# Tuning a minibinder against a Sphingomonadaceae phosphoesterase

The target is a putative phosphoesterase or phosphohydrolase from Sphingomonadaceae.

Target sequence: MAIHFVADLNFDGNSVRHAHPHGFDHIREMGRRICEVWRARVAADDTVWILGNVGNPVHLAGLPGTKHLVRGTSDPQAWNCLTTRRYASVCDRRVLETPEGTFFLTNDPAAAPEDMRVLHGSARAGWSHPDHVCVSVDRTGWGPISLESILGGSMDVRQAA

Starting binder sequence: MKISKETLKEVKKLVKKAVKRLFKEYKKSGETQEQVKQKVYKEVKEIVKKFVKENGLEIHEEEIAQEMLIFAFSFLFKLRRKAQ

Co-folded model of the target and the binder:
């Protein structure tokens, strides 16, 4: 069983639409690509921590893995997220213990406690910190990334998009 | 979150005492910072588990645990800064 991380899926998202002047076809293509990569990387008994800004959660239906949500600013209130039945848990921030150590999970890395290893989503342009890893889809090759890949450095987050 | 400030203050006292103890052990033993963090994580989870059972707050266990873990790691960082 592996643990994966991903952020800023923005399925059918209006913010993605406004940032990408090409419209709905690009939004749908991005969503289909995310799902394609997800199915390629995630096994049925794996866990996926989604570090916020999901967009339309209907697209999570049928994707493999047990899904946990750490909410970002565009995600609904926790009770609303839970009623979708797409998530095993919903929280705003998480201290996660793994065999490889303890990590702080958040969408916005500015909210993280000092002196912790952080996995996060959206950050300001040029954000850099030696103990922080951005797992937004545009950094992970458009799908979840395993903890093993993050720690091993075996995946280039800038890889061919 | 529906947990009272007074309840959190009680469990914070227990967590603070545990973090201070673990920090002193870390300074003596030569353990890595990551090893200390893992010990803090485990002990905070145990403290919270016992506390919620004794106070009938089991439905809030994970919520309280997450609040206390964030407090514990922030406090550990402050102790390390003051020791420098």
């Amino acid at each position: 069983m592996a643990i994966h991380f991903v952020a800023d899926l923005n399925f059918d998202g209006n913010s993605v639409r406004h940032a990408h002047p090409h419209g709905f076809d690009h939004i749908r293509e991005m969503g289909r690509r995310i799902c394609e990569v997800w199915r390629a990387r995630v096994a049925a008994d794996d866990t996926v921590w989604i570090l916020g800004n999901v967009g339309n959660p209907v697209h999570l239906a049928g994707l493999p893995g047990t899904k946990h949500l750490v909410r970002g600013t565009s995600d609904p209130q926790a009770w609303n997220c839970l009623t979708t039945r797409r998530y095993a848990s919903v929280c705003d921030r998480r201290v996660l213990e793994t065999p490889e150590g303890t990590f702080f999970l958040t969408n916005d890395p500015a909210a993280a406690p000092e002196d912790m290893r952080v996995l996060h989503g959206s950050a300001r342009a040029g954000w850099s910190h030696p103990d922080h890893v951005c797992v937004s889809v545009d950094r992970t090759g458009w799908g979840p990334i395993s903890l093993e890949s993050i720690l091993g450095g075996s995946m280039d987050v800038r890889q061919a998009a | 979150m529906k947990i009272s400030k007074e309840t959190l203050k009680e469990v914070k006292k227990l967590v603070k005492k545990a973090v201070k103890r673990l920090f002193k052990e870390y300074k003596k033993s030569g353990e890595t910072q990551e090893q200390v963090k893992q010990k803090v994580y485990k002990e905070v989870k145990e403290i919270v588990k016992k506390f919620v059972k004794e106070n009938g707050l089991e439905i809030h266990e994970e919520e309280i645990a997450q609040e206390m873990l964030i407090f514990a790691f922030s406090f550990l960082f402050k102790l390390r800064r003051k020791a420098q």

All structures and outcomes here are computed predictions, so real binding may differ.

## Step 1: E67K + S74D

On the binder's third helix, E67 forms a salt bridge with target R93, while S74 grazes target P113. What does E67K + S74D do to binding?

Result: It severely impairs predicted binding, so the starting design remains the parent sequence. Neither new residue holds a steady contact. Lysine probably repels R93, and aspartate may be a poor neighbor for proline.

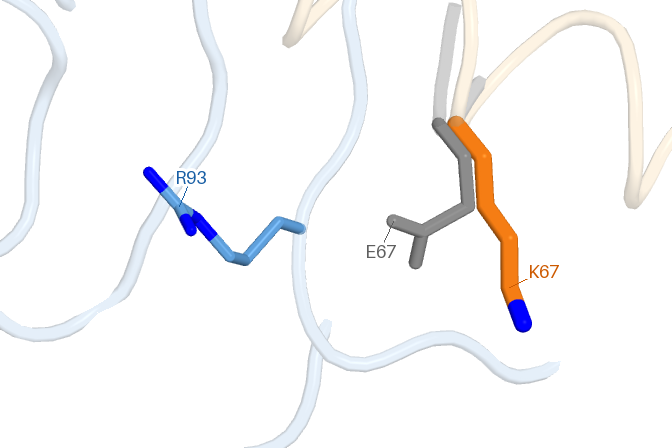
E67K near target R93, with the old side chain gray, the new one orange and the target blue. Each close-up shows one of several predicted models, with close polar atoms joined by dashes; the text goes by what most predictions agree on, which may be fewer bonds.

## Step 2: Y41M

Y41, on the binder's second helix, rests against target V95 and E97. What does Y41M do to affinity?

Result: It lowers predicted affinity and is dropped. Methionine reaches target E97 and T102 but loses V95, and binder E34 loses its salt bridge to target R117. A broad ring may cover this strand better than a flexible chain.

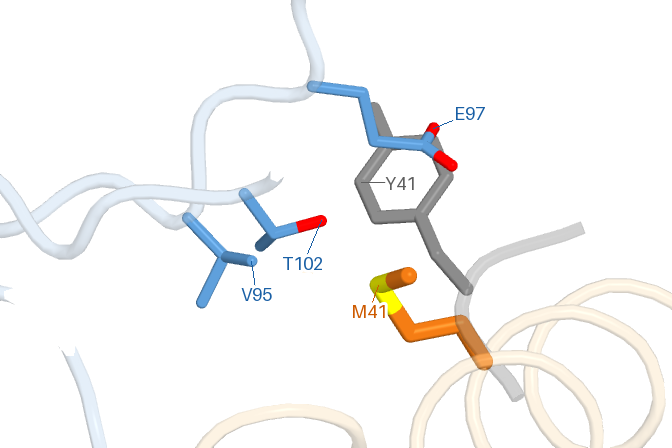
Y41M beside target V95, E97 and T102.

## Step 3: E62D

Binder E62, on helix 3, lies against target R94 and pairs with its charge. Does E62D hold the target more firmly than the parent sequence does?

Result: Yes, the predicted hold is firmer, and E62D carries forward. Aspartate keeps the salt bridge without the packing. Its shorter chain may give up less freedom on binding.

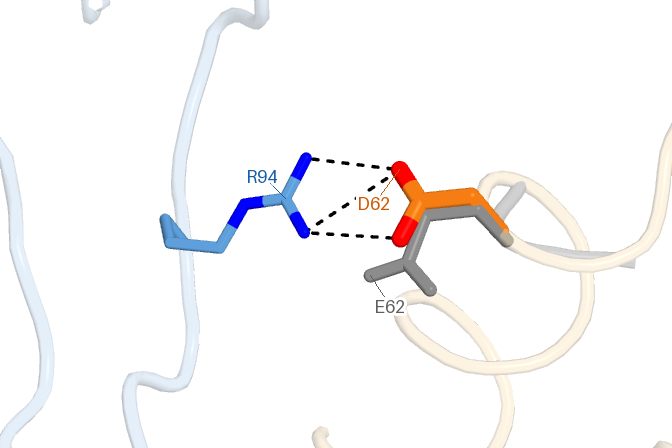
E62D beside target R94.

## Step 4: K37R + I70L

Binder K37, on helix 2, bonds to the backbone and acidic group of target D115. Binder I70, on helix 3, meets target R93 and F104. How does K37R + I70L affect binding?

Result: Predicted binding is essentially unchanged, and the parent sequence stays. Both conservative replacements preserve the old contacts, and leucine's added contact with target V95 brings no evident net benefit.

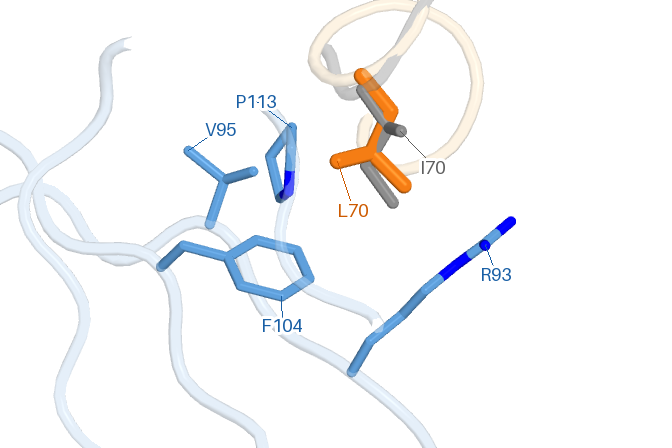
I70L among target R93, V95, F104 and P113.

## Step 5: S74F

In the current parent sequence, S74 has no steady partner. What does S74F do to affinity?

Result: Nothing meaningful; computed affinity holds steady, and serine stays. The ring settles against target A112 and P113, so the contacts alone don't explain the lack of gain.

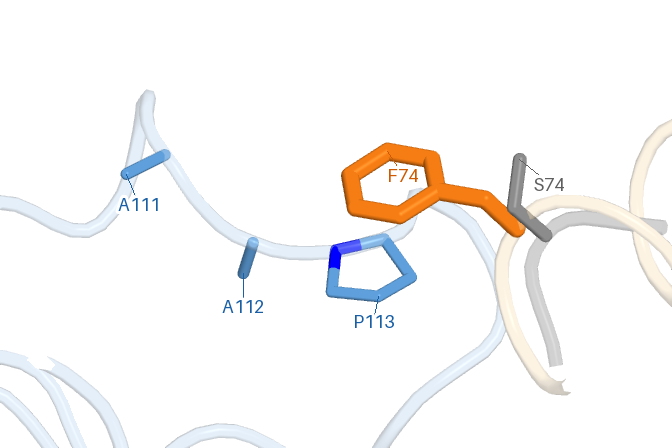
S74F near target A111, A112 and P113.

## Step 6: Q33K + Q38R

On binder helix 2, Q33 brushes target D115, and Q38 skims target E97, G101 and T102. Does Q33K + Q38R bind the target more firmly?

Result: Yes, predicted binding is firmer, and both mutations are kept. K33 forms a salt bridge with D115. R38 pairs with E97 and hydrogen-bonds to the target backbone at T98 and P99. Positive charges plausibly suit this acidic surface, though neither mutation is tested alone.

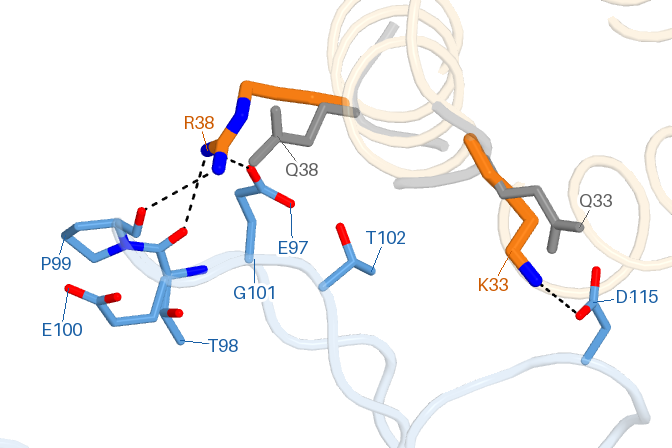
Q38R and Q33K with target E97, T98, P99 and D115.

## Step 7: K33H + E67W

Binder K33 and E67 form salt bridges with target D115 and R93, respectively. What happens to binding with K33H + E67W?

Result: Modelled binding is impaired, and the pair is discarded. Histidine offers D115 only a hydrogen bond, and tryptophan finds no lasting partner. Losing the charge pairs is a likely cause.

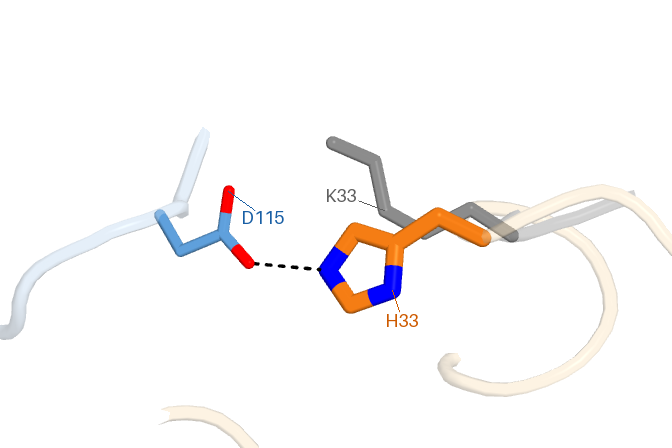
K33H beside target D115.

## Step 8: V15A + S74F

V15, on binder helix 1, makes no steady target contact, while binder S74 just reaches target P113. What does V15A + S74F do to affinity?

Result: It raises predicted affinity, and both mutations join the parent sequence. F74 covers target A112 and P113, while A15 stays off the interface. Binder K37 and F77 gain contacts with target M116 and P113, respectively, although binder K33 and E67 lose their salt bridges. Since S74F alone is neutral in step 5, the gain may depend on V15A or on the mutations from step 6.

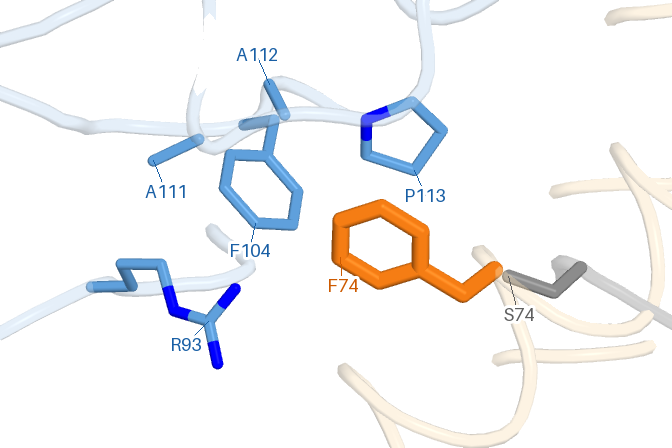
S74F among target R93, F104, A111, A112 and P113.

## Step 9: L69A + F74Y

On binder helix 3, L69 leans on target V95, and F74 on target A112 and P113. Does L69A + F74Y give a firmer hold?

Result: No, the predicted hold is far weaker, and neither is kept. Alanine hardly reaches V95, and tyrosine has no stable contact with the loop. The shorter side chain may leave a gap, while the added hydroxyl may fit poorly against a nonpolar patch.

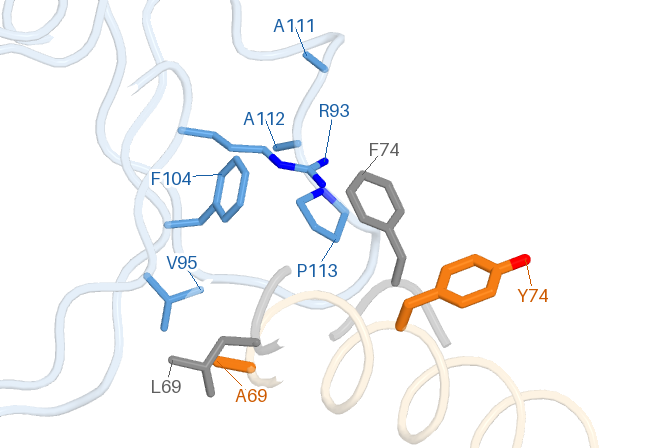
F74Y and L69A with target V95, F104, A112 and P113.

## Step 10: Y41H + F74W

Binder Y41 covers target V95 and E97, while binder F74 sits against target A112 and P113. How does Y41H + F74W change binding?

Result: It greatly impairs predicted binding, so the parent sequence stands. Histidine retains only E97, and tryptophan makes no steady contact. The former may be too small and polar, the latter too bulky.

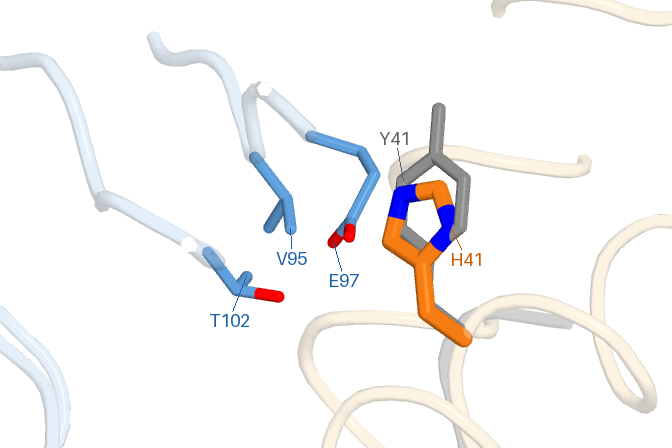
Y41H near target V95, E97 and T102.

## Step 11: D62E + F73N

Binder D62 pairs with target R94. Further along helix 3, F73 nestles among target V95, T102 and M116. What does D62E + F73N do to affinity?

Result: Computed affinity falls sharply, and both are dropped. E62 keeps the salt bridge but undoes step 3. N73 touches M116 and hydrogen-bonds to the backbone of target E114, which probably cannot replace the ring's hydrophobic coverage.

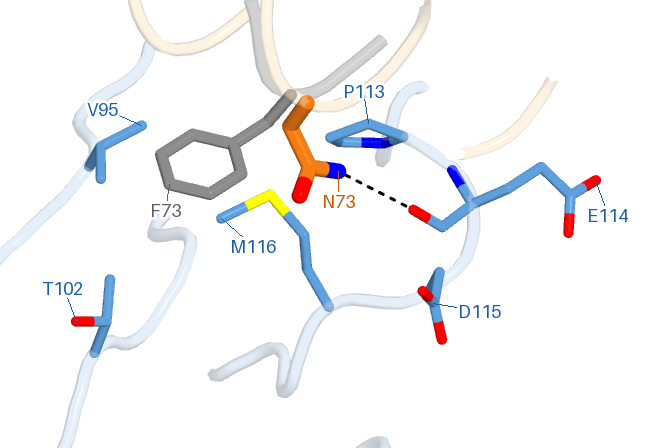
F73N among target V95, T102, E114 and M116.

## Step 12: K37R + F77Y

Binder K37 bonds to the backbone of target D115 and touches target M116. Binder F77, on helix 3, lies along target P113, E114 and D115. Is the target held more firmly with K37R + F77Y?

Result: Yes, more firmly in the prediction, and both carry forward. Y77 keeps the ring's contacts and adds a hydrogen bond to E114. R37 preserves lysine's contacts despite approaching the like-charged target R117, and binder E34 gains contacts with target G101 and T102. The new hydroxyl may help, but its effect isn't isolated.

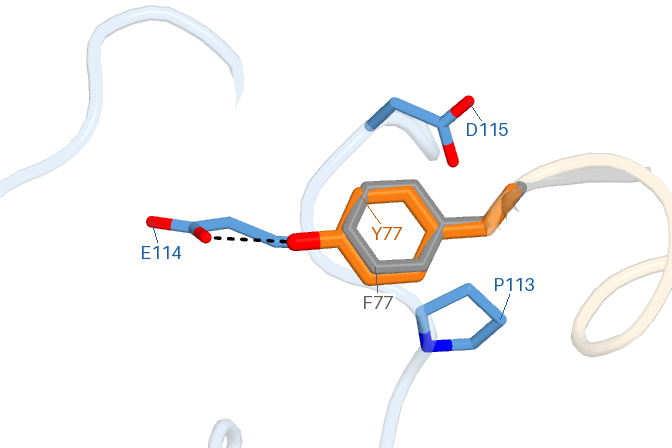
F77Y beside target P113, E114 and D115.

## Step 13: Y41E + L69K

Binder Y41 and L69 both touch target V95, and Y41 also meets target E97. What does Y41E + L69K do to binding?

Result: It badly impairs predicted binding and is discarded. The binder can't be placed reliably, so its new contacts are unknown. Burying charges against V95, with an acid near E97, is plausibly costly.

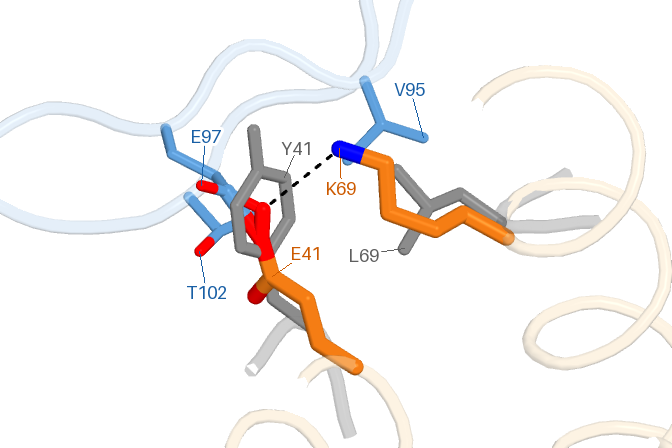
Y41E and L69K with target V95, E97 and T102.

## Step 14: Y41H + Y77G

Binder Y41 rests on target V95 and E97, while binder Y77 lines the target loop from P113 to D115. Where does Y41H + Y77G take affinity?

Result: Predicted affinity drops, and both tyrosines stay. Histidine again loses V95, and glycine only brushes target E114. Reduced packing at both sites probably contributes.

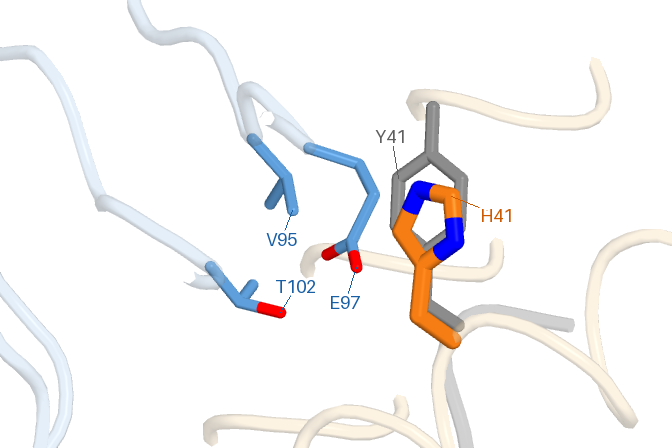
Y41H beside target V95, E97 and T102.

## Step 15: Y41M + F74A

Binder Y41 meets target V95 and E97, and binder F74 meets target A112 and P113. Does Y41M + F74A tighten the hold?

Result: No, the modelled hold is much looser, and the parent sequence stays. Alanine loses the loop, and binder Y77 slips off P113. Methionine this time reaches target V95, E97 and T102, so the cost may come from lost loop packing, the missing ring at position 41, or both.

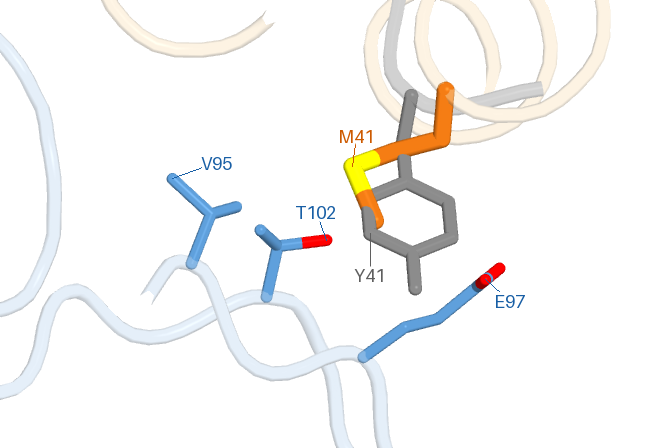
Y41M with target V95, E97 and T102.

## Step 16: R80Y

Binder R80, late in helix 3, forms a salt bridge with target D115. How does R80Y affect binding?

Result: Predicted binding is about the same, and arginine is retained. Tyrosine lies against D115 instead, suggesting that packing can substitute for this charge pair.

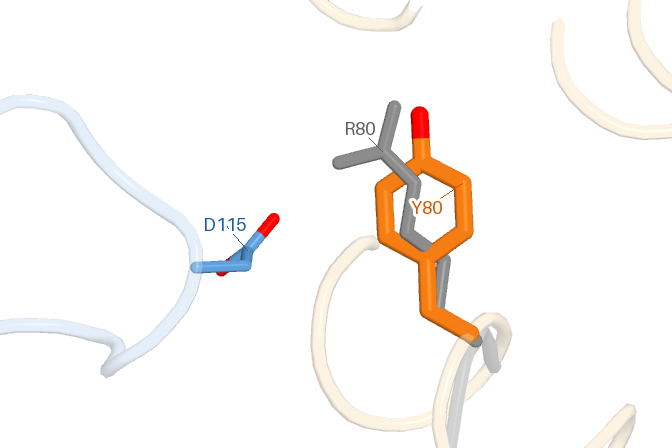
R80Y beside target D115.

## Step 17: F73I + R80K

Binder F73 contacts target V95, T102 and M116, while binder R80 pairs with target D115. What does F73I + R80K do to affinity?

Result: It lowers predicted affinity steeply, and neither is kept. I73 trades target T102 for P113, and binder E34 loses its contacts with target G101, T102 and R117. Since K80 preserves the salt bridge, the missing ring is the likelier cause.

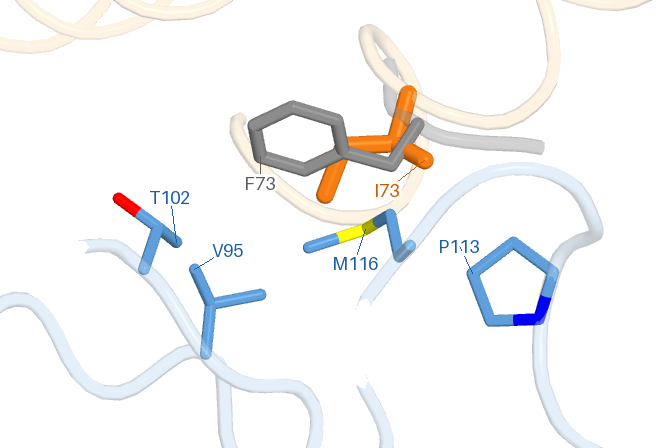
F73I among target V95, T102, P113 and M116.

## What this target wants from a binder

The best design comes from step 12 and carries V15A + Q33K + K37R + Q38R + E62D + S74F + F77Y. It is predicted to bind far better than the starting design, with a confidently modelled interface.

Final binder sequence: MKISKETLKEVKKLAKKAVKRLFKEYKKSGETKEQVRRKVYKEVKEIVKKFVKENGLEIHEDEIAQEMLIFAFFFLYKLRRKAQ

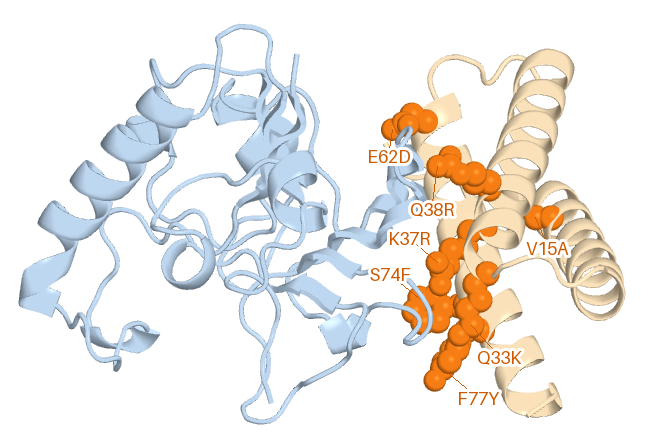
The final complex, with the target pale blue, the binder pale orange and side chains that differ from the start as orange spheres.

The predictions favor a hydrophobic, aromatic center. Binder Y41, L69 and F73 gather around target V95, with binder Q66 bonding to its backbone and binder I70 against target F104. Along the target loop from A112 to D115, they favor phenylalanine at binder position 74 and tyrosine at 77, although each is adopted alongside another mutation.

Around that center, they favor complementary polar groups: binder D62 for target R94, binder R38 for target E97, binder E34 for target R117, and basic residues at binder positions 33 and 37 near target D115. Binder position 80 tolerates either arginine or tyrosine.

The predictions discourage replacing Y41, L69 or F73, since every variant that does so fares worse. The same holds for variants replacing binder F74 with tyrosine, tryptophan or alanine, Y77 with glycine, or E67 with lysine or tryptophan. Most of that evidence comes from paired mutations, so each position's share remains uncertain.